The starting design was a 94-residue minibinder that sat edge-on against its target, an NAD(P)H-binding protein from Salinibacter. The target sequence may represent just one domain of that protein.

Target: MQSSLRRGAGGGTGWDKTILVDLWGAERAVHACEEKEIDRFVMISSRGAGDPESRQGPIKPYIVAKHVADRTLQRSSLDETILRPTRLTDAEGTGRVAAYVDTDPDAGDPIPRADVAQAVVECLGRNATIGHAITLYGGDTPIGEALRPSG

Starting design: MDEELAALLFEELSRPDADGFPVGVGSGFVTYVMLRYDPETGEPRAVAVFEAFFENGEVEVRVYPMPDASEEELEEVTEVFEEALEEAREEARR

The two are predicted to dock like this:
Amino acid sequence: MQSSLRRGAGGGTGWDKTILVDLWGAERAVHACEEKEIDRFVMISSRGAGDPESRQGPIKPYIVAKHVADRTLQRSSLDETILRPTRLTDAEGTGRVAAYVDTDPDAGDPIPRADVAQAVVECLGRNATIGHAITLYGGDTPIGEALRPSG
Amino acid sequence: MDEELAALLFEELSRPDADGFPVGVGSGFVTYVMLRYDPETGEPRAVAVFEAFFENGEVEVRVYPMPDASEEELEEVTEVFEEALEEAREEARR
């Protein structure tokens, strides 16, 4: 029962389906938006997806898949925002985050799922976030303030 | 109202007891991956991608099952998705 084969093998692994879901999901989302003439889309990616080459170990295939999904959306005609949260928790939302626009600092606190969801909603109403990738950690800044225009 | 419904559905699907993986949200649009877990290994497995479109307060749901999803798995994840949708509609009425 050697699970290390997942890193070097294809077919039948969780990574095959994750790659299919993440990469195909981004393509499908772009197609759906174009079909319905929906211009605005906020996608949830992952911390580290902006620089997948810096990643090591078993998470790297996930980060590479997220990177490619991000690029697919970024190359589309959509008014897109990409959120790159760190490890999600099931804790109750606080309404506060630490946000880093177009940067990917290494290290930060896990973030409640509810706060990521609120950040998505905030981005939908904020044209200033269009075209940006925003790394999210748990933090102490109100979400609306943290997602300030990048200028 | 369509944008609010999409955001509320997304928030419902982001709750801890929803077995899923968010893809993203557009204006009046949600796309989400529903999961199940292998009962012996605990490994997550994608069952289907759900796309929900809101127009004039009505919803269109499209389901794209993974090739190896069983009918039972599809019924289970559809029920979870529909409960989240109903909760979002209840919240929007407030």
């Amino acid at each position: 029962m050697q699970s290390s084969l997942r890193r070097g093998a294809g077919g039948g692994t969780g990574w095959d389906k994750t790659i299919l879901v993440d990469l195909w999901g981004a393509e499908r989302a772009v197609h759906a938006c174009e079909e319905k003439e929906i211009d605005r889309f906020v996608m949830i990616s992952s911390r580290g997806a902006g620089d997948p080459e810096s990643r090591q170990g078993p998470i790297k295939p996930y980060i590479v898949a997220k990177h490619v999904a991000d690029r697919t959306l970024q190359r589309s005609s959509l008014d897109e925002t990409i959120l790159r949260p760190t490890r999600l928790t099931d804790a109750e939302g606080t309404g506060r985050v630490a946000a880093y626009v177009d940067t990917d600092p290494d290290a930060g606190d896990p973030i409640p799922r509810a706060d990521v969801a609120q950040a998505v909603v905030e981005c939908l109403g904020r044209n200033a976030t269009i075209g940006h990738a925003i790394t999210l950690y748990g933090g102490d800044t109100p979400i609306g303030e943290a997602l300030r225009p990048s200028g | 109202m369509d944008e609010e419904l999409a955001a509320l559905l997304f928030e419902e699907l982001s709750r801890p007891d929803a077995d899923g993986f968010p893809v993203g949200v557009g204006s009046g649009f949600v796309t989400y991956v529903m999961l199940r877990y292998d009962p012996e290994t605990g490994e997550p497995r994608a069952v289907a991608v759900f796309e929900a479109f809101f127009e004039n307060g009505e919803v269109e749901v499209r389901v794209y099952p993974m090739p190896d999803a069983s009918e039972e798995e599809l019924e289970e994840v559809t029920e979870v998705f529909e409960e989240a949708l109903e909760e979002a509609r209840e919240e929007a009425r407030r």

Every interface described here came from a model, and every effect on binding was predicted by scoring it, with nothing measured.

The binder's first strand ran alongside a target strand, with binder Val23, Val25 and Ser27 making backbone hydrogen bonds to target Ile44, Val42 and Arg40, respectively. On one side of this pairing, the binder's first helix brought Ala7 and Phe10 against a hydrophobic patch that included target Ala117, Val120 and Val121. On the other, the binder's sheet covered the target helix running from Asp16 to Lys36, with salt bridges around the margins. A script chose the edits, applying each to the best design so far, which I will call the working design.

The first variant was Phe29Trp. Binder Phe29, on the second strand, lay among target Ala29, Ala32, Cys33, Ile38 and Phe41. Predicted binding was greatly reduced, and the edit was dropped. The model could not place this variant with confidence, so there were no new contacts to interpret. A reasonable inference is that the pocket between the target's helix and strand had no room for a double ring.

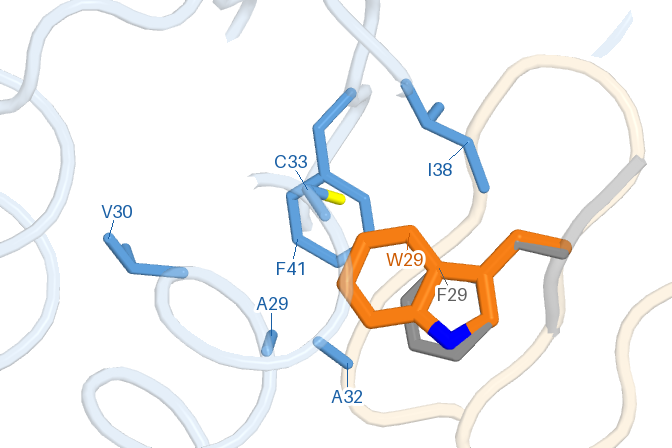
Phe29Trp overlaid on the earlier design's pose near target Ala29, Ala32, Cys33, Ile38 and Phe41, with the old side chain gray, the new one orange and target residues blue. Only one of the repeated predictions is pictured each time, with dashes for its possible hydrogen bonds; the text follows the consensus of the predictions, so the two can differ.

Met66Asn changed a binder loop residue that rested on target Lys17, Leu20 and Val21. Computed binding went down, and methionine stayed. The asparagine only grazed target Val21, while binder Glu51 and Arg62 made new approaches to target Arg28. A short, polar amide was probably a poor substitute for a flexible, greasy chain that could spread over the helix surface.

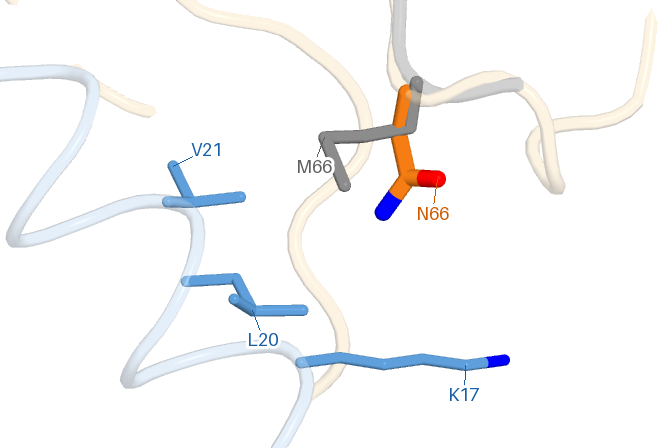
Met66Asn beside target Lys17, Leu20 and Val21.

Ser27Pro fell in the binder loop after the first strand, where serine made its backbone hydrogen bond to target Arg40. Predicted binding was essentially unchanged, so the edit was not kept. Proline, which has no backbone NH, lost that bond but nestled against target Ile38 and Arg40. The new packing may have paid for the loss.

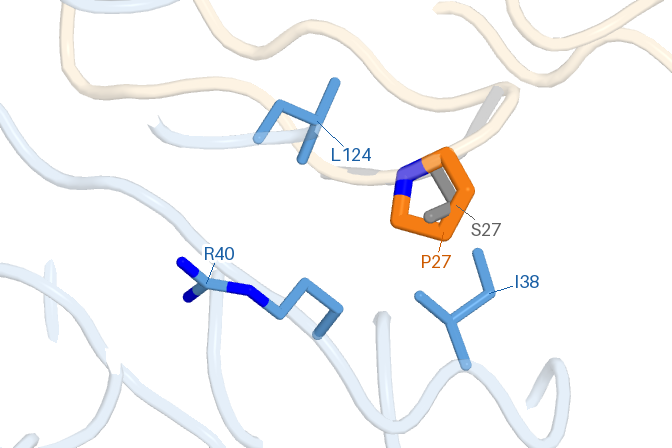
Ser27Pro with target Ile38, Arg40 and Leu124.

One residue earlier came Gly26Tyr. This glycine in the binder's first strand lightly touched target Ile38, Arg40, Phe41 and Leu124. The variant was far inferior by the score and was discarded. No reliable arrangement of the complex emerged. Glycine's sparse contacts need not have meant spare room, and a large ring here probably kept the two strands from meeting.

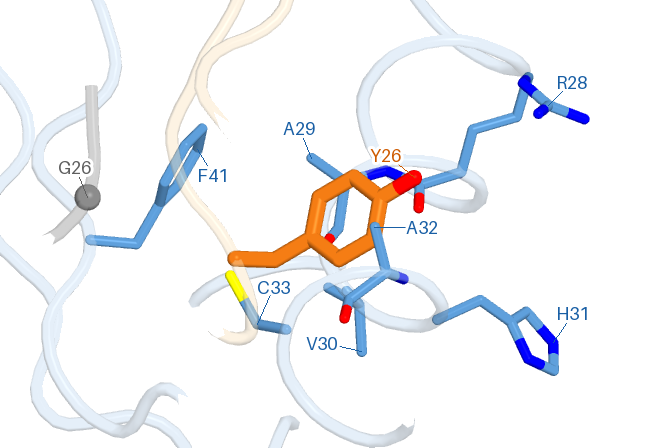
Gly26Tyr superimposed on the earlier design's pose, with target Ala29, Val30, Ala32, Cys33 and Phe41.

Glu43Asp shortened an acidic side chain on the binder's third strand that formed a salt bridge with target Arg6. Computed binding held level, and the working design stayed as it was. The aspartate made no lasting contact with the target, which suggests that this peripheral salt bridge had contributed little.

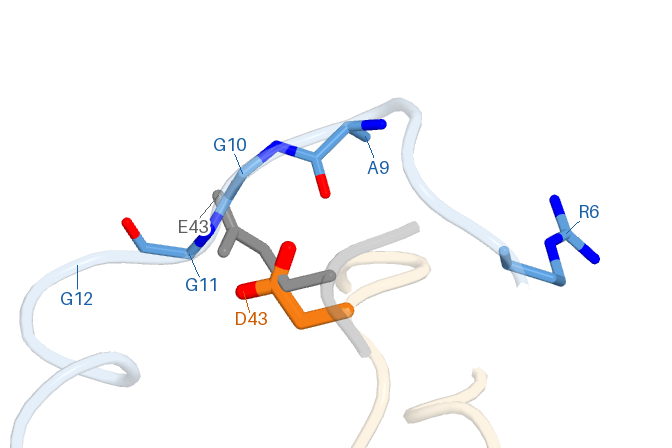
Glu43Asp near target Arg6 and the stretch from Ala9 to Gly12.

Pro22Arg/Phe29Tyr combined two edits. Binder Pro22, on the first strand, leaned on target Ile44, and binder Phe29 occupied the pocket we saw earlier. The pair underperformed in silico, and neither was retained. The tyrosine kept the phenylalanine's neighbors, while the arginine touched target Ile44 and brought its positive charge close to target Arg113. The binder also shifted, with its Tyr64 moving from target Arg28 to Trp24. Charge repulsion or a hydroxyl in a hydrophobic pocket could have been responsible, but this variant could not separate them.

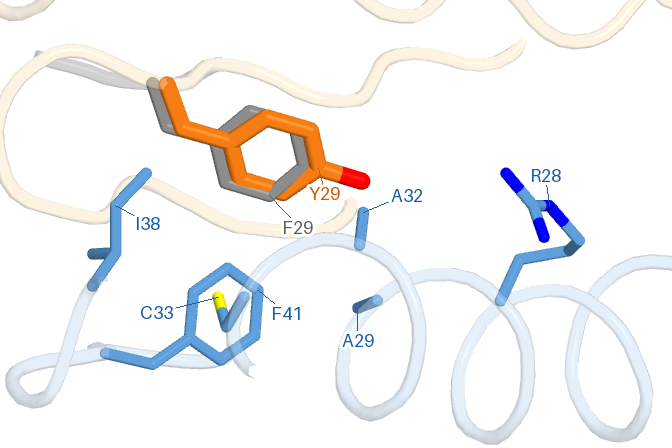
The Phe29Tyr edit among target Ala29, Ala32, Cys33, Ile38 and Phe41.

Pro44Glu altered a residue on the binder's third strand that had no stable contact with the target. Predicted binding was improved, and this variant became the working design. The glutamate made no stable contact either, so the contacts did not explain the gain. Removing a proline may have suited the strand's backbone, though that is speculation.

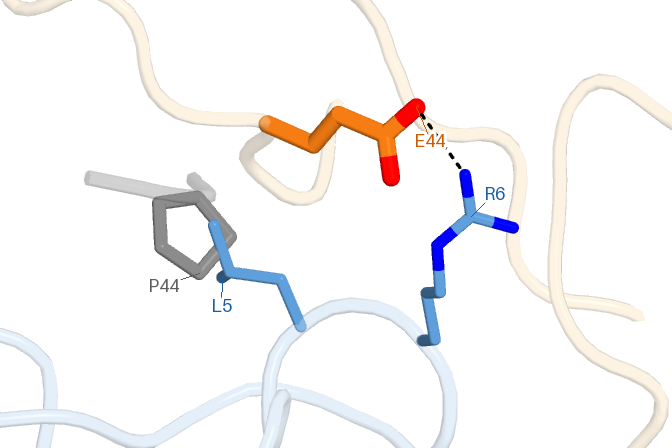
Pro44Glu with target Leu5 and Arg6.

Further along the same strand, Phe53Trp replaced a ring that lay against target Ala32 and Lys36. Computed binding fell, so phenylalanine remained. The tryptophan still reached target Lys36 but lost Ala32. The bulkier ring apparently could not settle as closely against the helix.

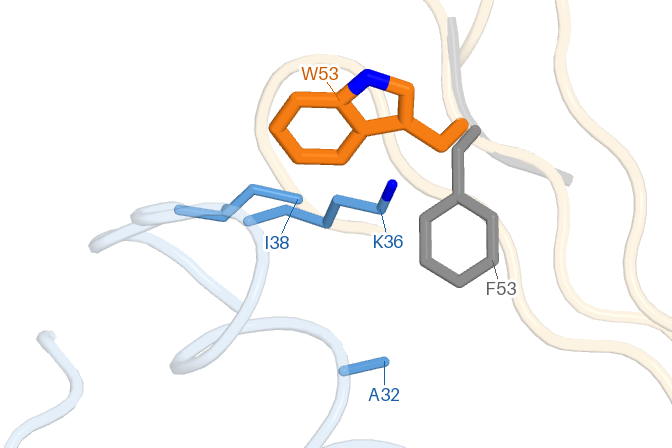
Phe53Trp beside target Ala32, Lys36 and Ile38.

Arg62Ile removed a charge from the binder's fourth strand, where arginine paired with target Glu35 but also sat near the like-charged Lys36. The variant performed about as well in silico and was not adopted. The isoleucine met target Arg6 in a shifted pose. Binder Phe21, Ala46 and Val59 gained contacts, while binder Asp68 lost its salt bridge to target Lys17. Giving up an attraction and a repulsion together may have been an even trade, although the shift complicates that reading.

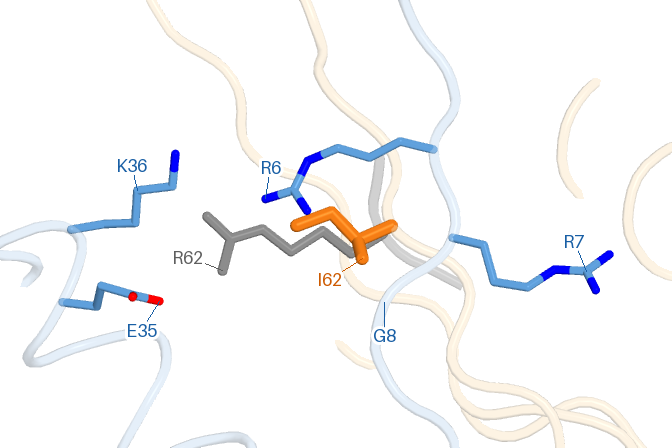
Arg62Ile with target Arg6, Glu35 and Lys36.

In Phe29Leu/Glu51Met, the binder's pocket phenylalanine changed along with a third-strand glutamate that now lay against target Arg28. Predicted binding was sharply reduced, and both edits were dropped. The model gave no trustworthy placement for the binder. Branched leucine may have fitted the pocket badly, or losing the acid beside target Arg28 may have mattered, but neither edit could be blamed individually.

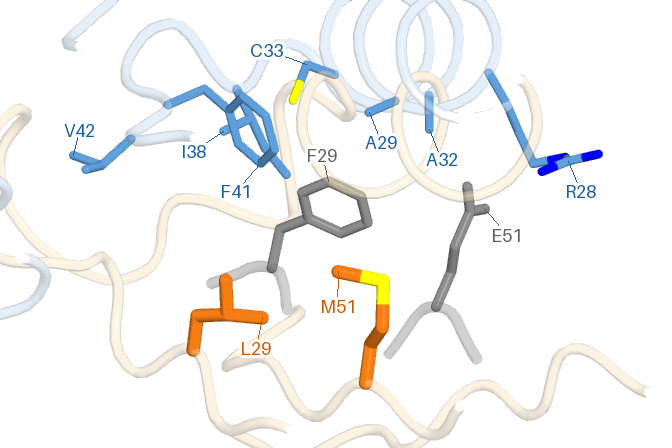
Phe29Leu/Glu51Met laid over the earlier design's pose, with target Arg28, Ala29, Ala32, Cys33, Ile38 and Phe41.

Phe29Asn put a small, polar side chain in place of the same ring, with its contacts to target Ala29, Ala32, Cys33, Ile38 and Phe41. Computed binding was about the same, and the working design kept phenylalanine. Of those neighbors, the asparagine retained only Ile38. Binder Val25 also lost target Val120, and binder Thr31 lost target Phe41. The contacts did not explain why this cost so little. Across its variants, the position seemed more sensitive to added bulk than to an underfilled pocket.

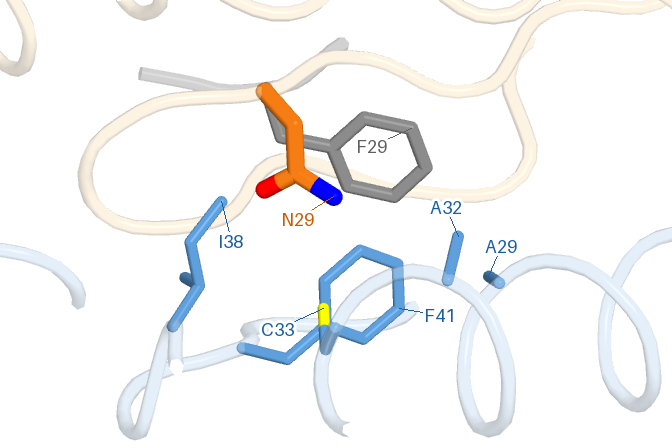
Phe29Asn with target Ala29, Ala32, Cys33, Ile38 and Phe41.

Phe21Tyr/Thr31Glu changed the binder's first and second strands, where Phe21 touched target Leu88 and Thr31 touched target Phe41. This variant outperformed the working design in silico and replaced it. The tyrosine lay against target Lys17 and hydrogen-bonded to both Lys17 and Asp22. The glutamate rested on target Ala29 and made a hydrogen bond to its backbone. Elsewhere, binder Phe10 gained target Val121 and binder Val23 gained target Ala26, while binder Asp68 lost its salt bridge to target Lys17. New polar links to the helix plausibly helped, but the credit belonged to the pair, since neither edit was tried alone.

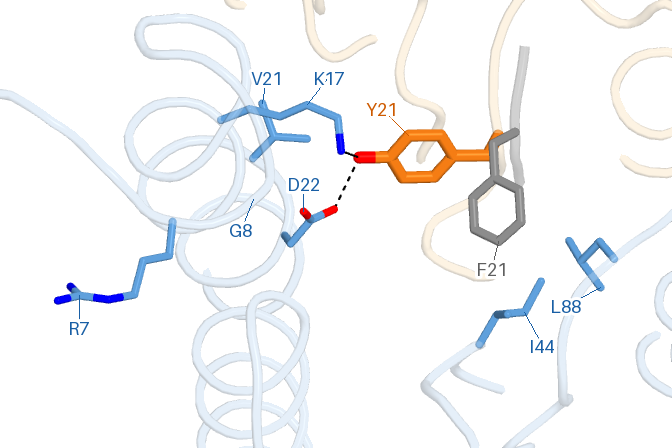
The Phe21Tyr edit with target Lys17, Val21, Asp22, Ile44 and Leu88.

Arg15Met neutralized a binder loop residue that just brushed target Arg113. Predicted binding was unchanged, and arginine stayed. Methionine made the same glancing contact, and binder Val23 lost its contact with target Ala26. The two arginines had probably been too loosely associated for their like charges to matter much.

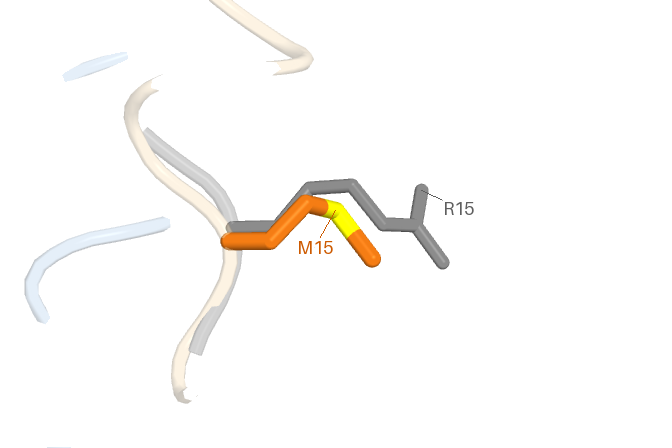
Arg15Met, with no target residue near enough to be drawn.

Gly20Gln added a side chain on the binder's first strand, at a position that also skimmed target Arg113. The variant was inferior by the score and was set aside. The glutamine only grazed target Arg6 and Arg113. Its neighbor, binder Tyr21, lost both its hydrogen bond and its packing with target Lys17, and instead reached target Val21 and Lys66. Binder Phe10 also lost target Val121. Glycine may have allowed a backbone shape that held the tyrosine in place.

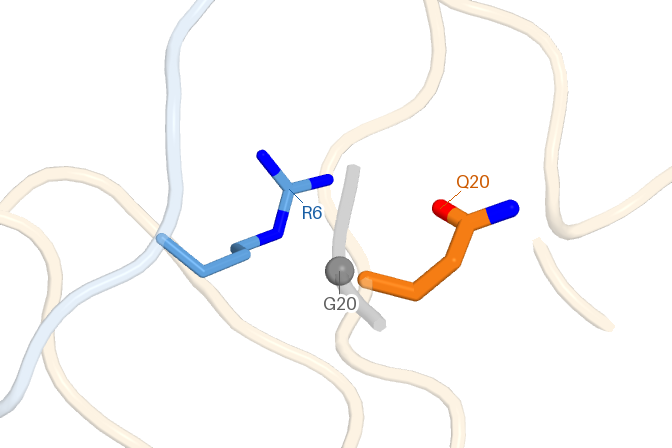
Gly20Gln near target Arg6.

Pro22Ala trimmed the first-strand proline that leaned on target Ile44. Computed binding went up, and the edit joined the working design. Alanine made only faint contact with that isoleucine, but binder Val23 moved from target Ala26 to Gly25, and binder Glu31 gained target Arg28. The benefit probably came from a more relaxed strand letting nearby residues settle. Arginine had also removed this proline, but it brought bulk, a charge near target Arg113 and a second edit.

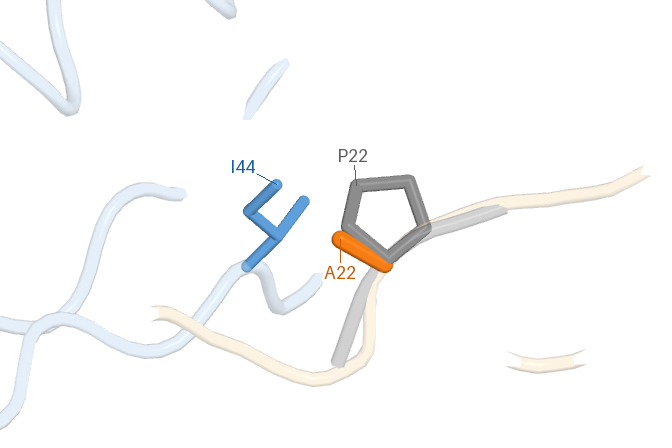
Pro22Ala beside target Ile44.

Glu43Tyr returned to the binder's third strand, where the glutamate by now only brushed target Ser4. Computed binding showed no real change, so the edit was left out. The tyrosine found no consistent partner on the target. Together with the earlier aspartate, this suggested a position largely outside the interface.

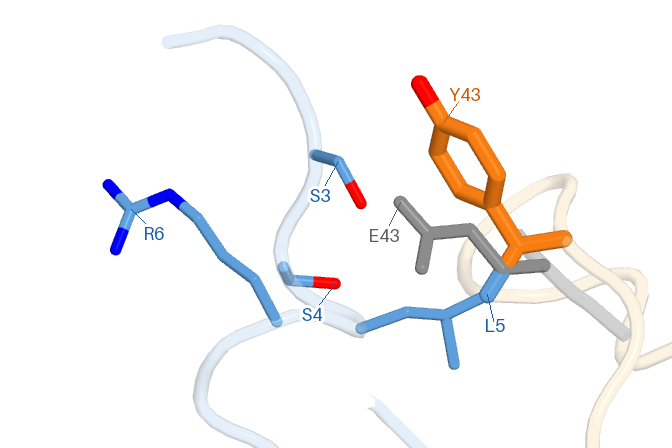
Glu43Tyr with target Ser3, Ser4, Leu5 and Arg6.

Ser14Ala removed a hydroxyl from the binder's first helix, where serine lightly touched target Arg113 and Ala117. Predicted binding was reduced, and serine was kept. Alanine made the same light contacts, so nothing local explained the decline. Farther away, binder Ala46, Glu51 and Pro67 lost target Lys17, Arg28 and Leu20, respectively, while binder Pro16, Val23 and Val49 gained contacts. The hydroxyl may have helped shape the binder's own helix end.

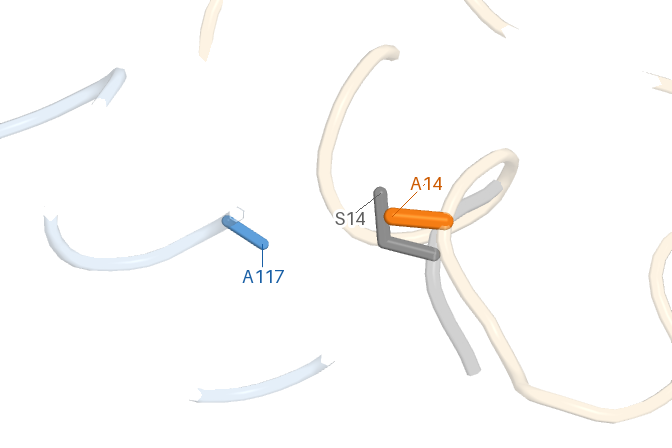
Ser14Ala next to target Ala117.

Asp68Leu changed a binder loop residue that touched target Gly11 and sat near the like-charged target Asp16. The variant was on a par by the score and was not taken forward. Leucine had no persistent target contact, and binder Ala7 lost target Val121. Any relief from repulsion may have been offset by the lost packing.

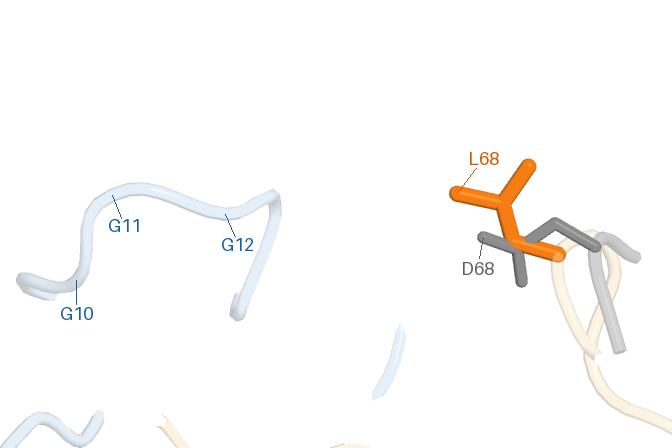
Asp68Leu with target Gly10, Gly11 and Gly12.

The best design overall was therefore the one carrying Phe21Tyr/Pro22Ala/Thr31Glu/Pro44Glu. Its predicted binding was greatly improved over the start, and its interface was modelled with confidence.

Final design: MDEELAALLFEELSRPDADGYAVGVGSGFVEYVMLRYDPETGEERAVAVFEAFFENGEVEVRVYPMPDASEEELEEVTEVFEEALEEAREEARR

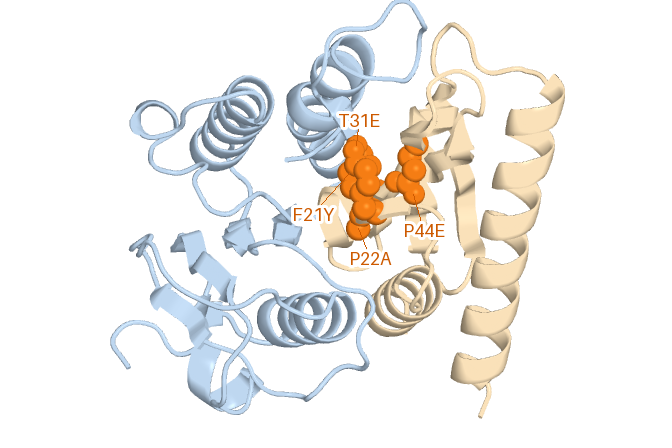
The whole final complex, with the target pale blue, the binder pale orange and the side chains that differ from the start as orange spheres.

So what did this target want from a binder? The predictions favored an unobstructed strand pairing along target Arg40 to Ile44, with glycine at binder positions 20 and 26 and alanine at 22. Proline was better replaced at binder positions 22 and 44, by alanine and glutamate, but was tolerated in the loop at 27. Binder Phe10 and Val25, never edited, supplied hydrophobic cover for the patch around target Val120, and serine was preferred to alanine at binder position 14.

Along the target's Asp16 to Lys36 helix, the predictions favored a long, nonpolar methionine at binder position 66, phenylalanine at 53, and the combination of Tyr21 and Glu31, with the tyrosine hydrogen-bonding to target Lys17 and Asp22. Phenylalanine filled the pocket at binder position 29, although asparagine scored comparably. Charges at binder positions 15, 43, 62 and 68 appeared negotiable. What the predictions argued against was a short polar residue at binder position 66, and extra bulk at 20, 53 and, above all, 26 and 29.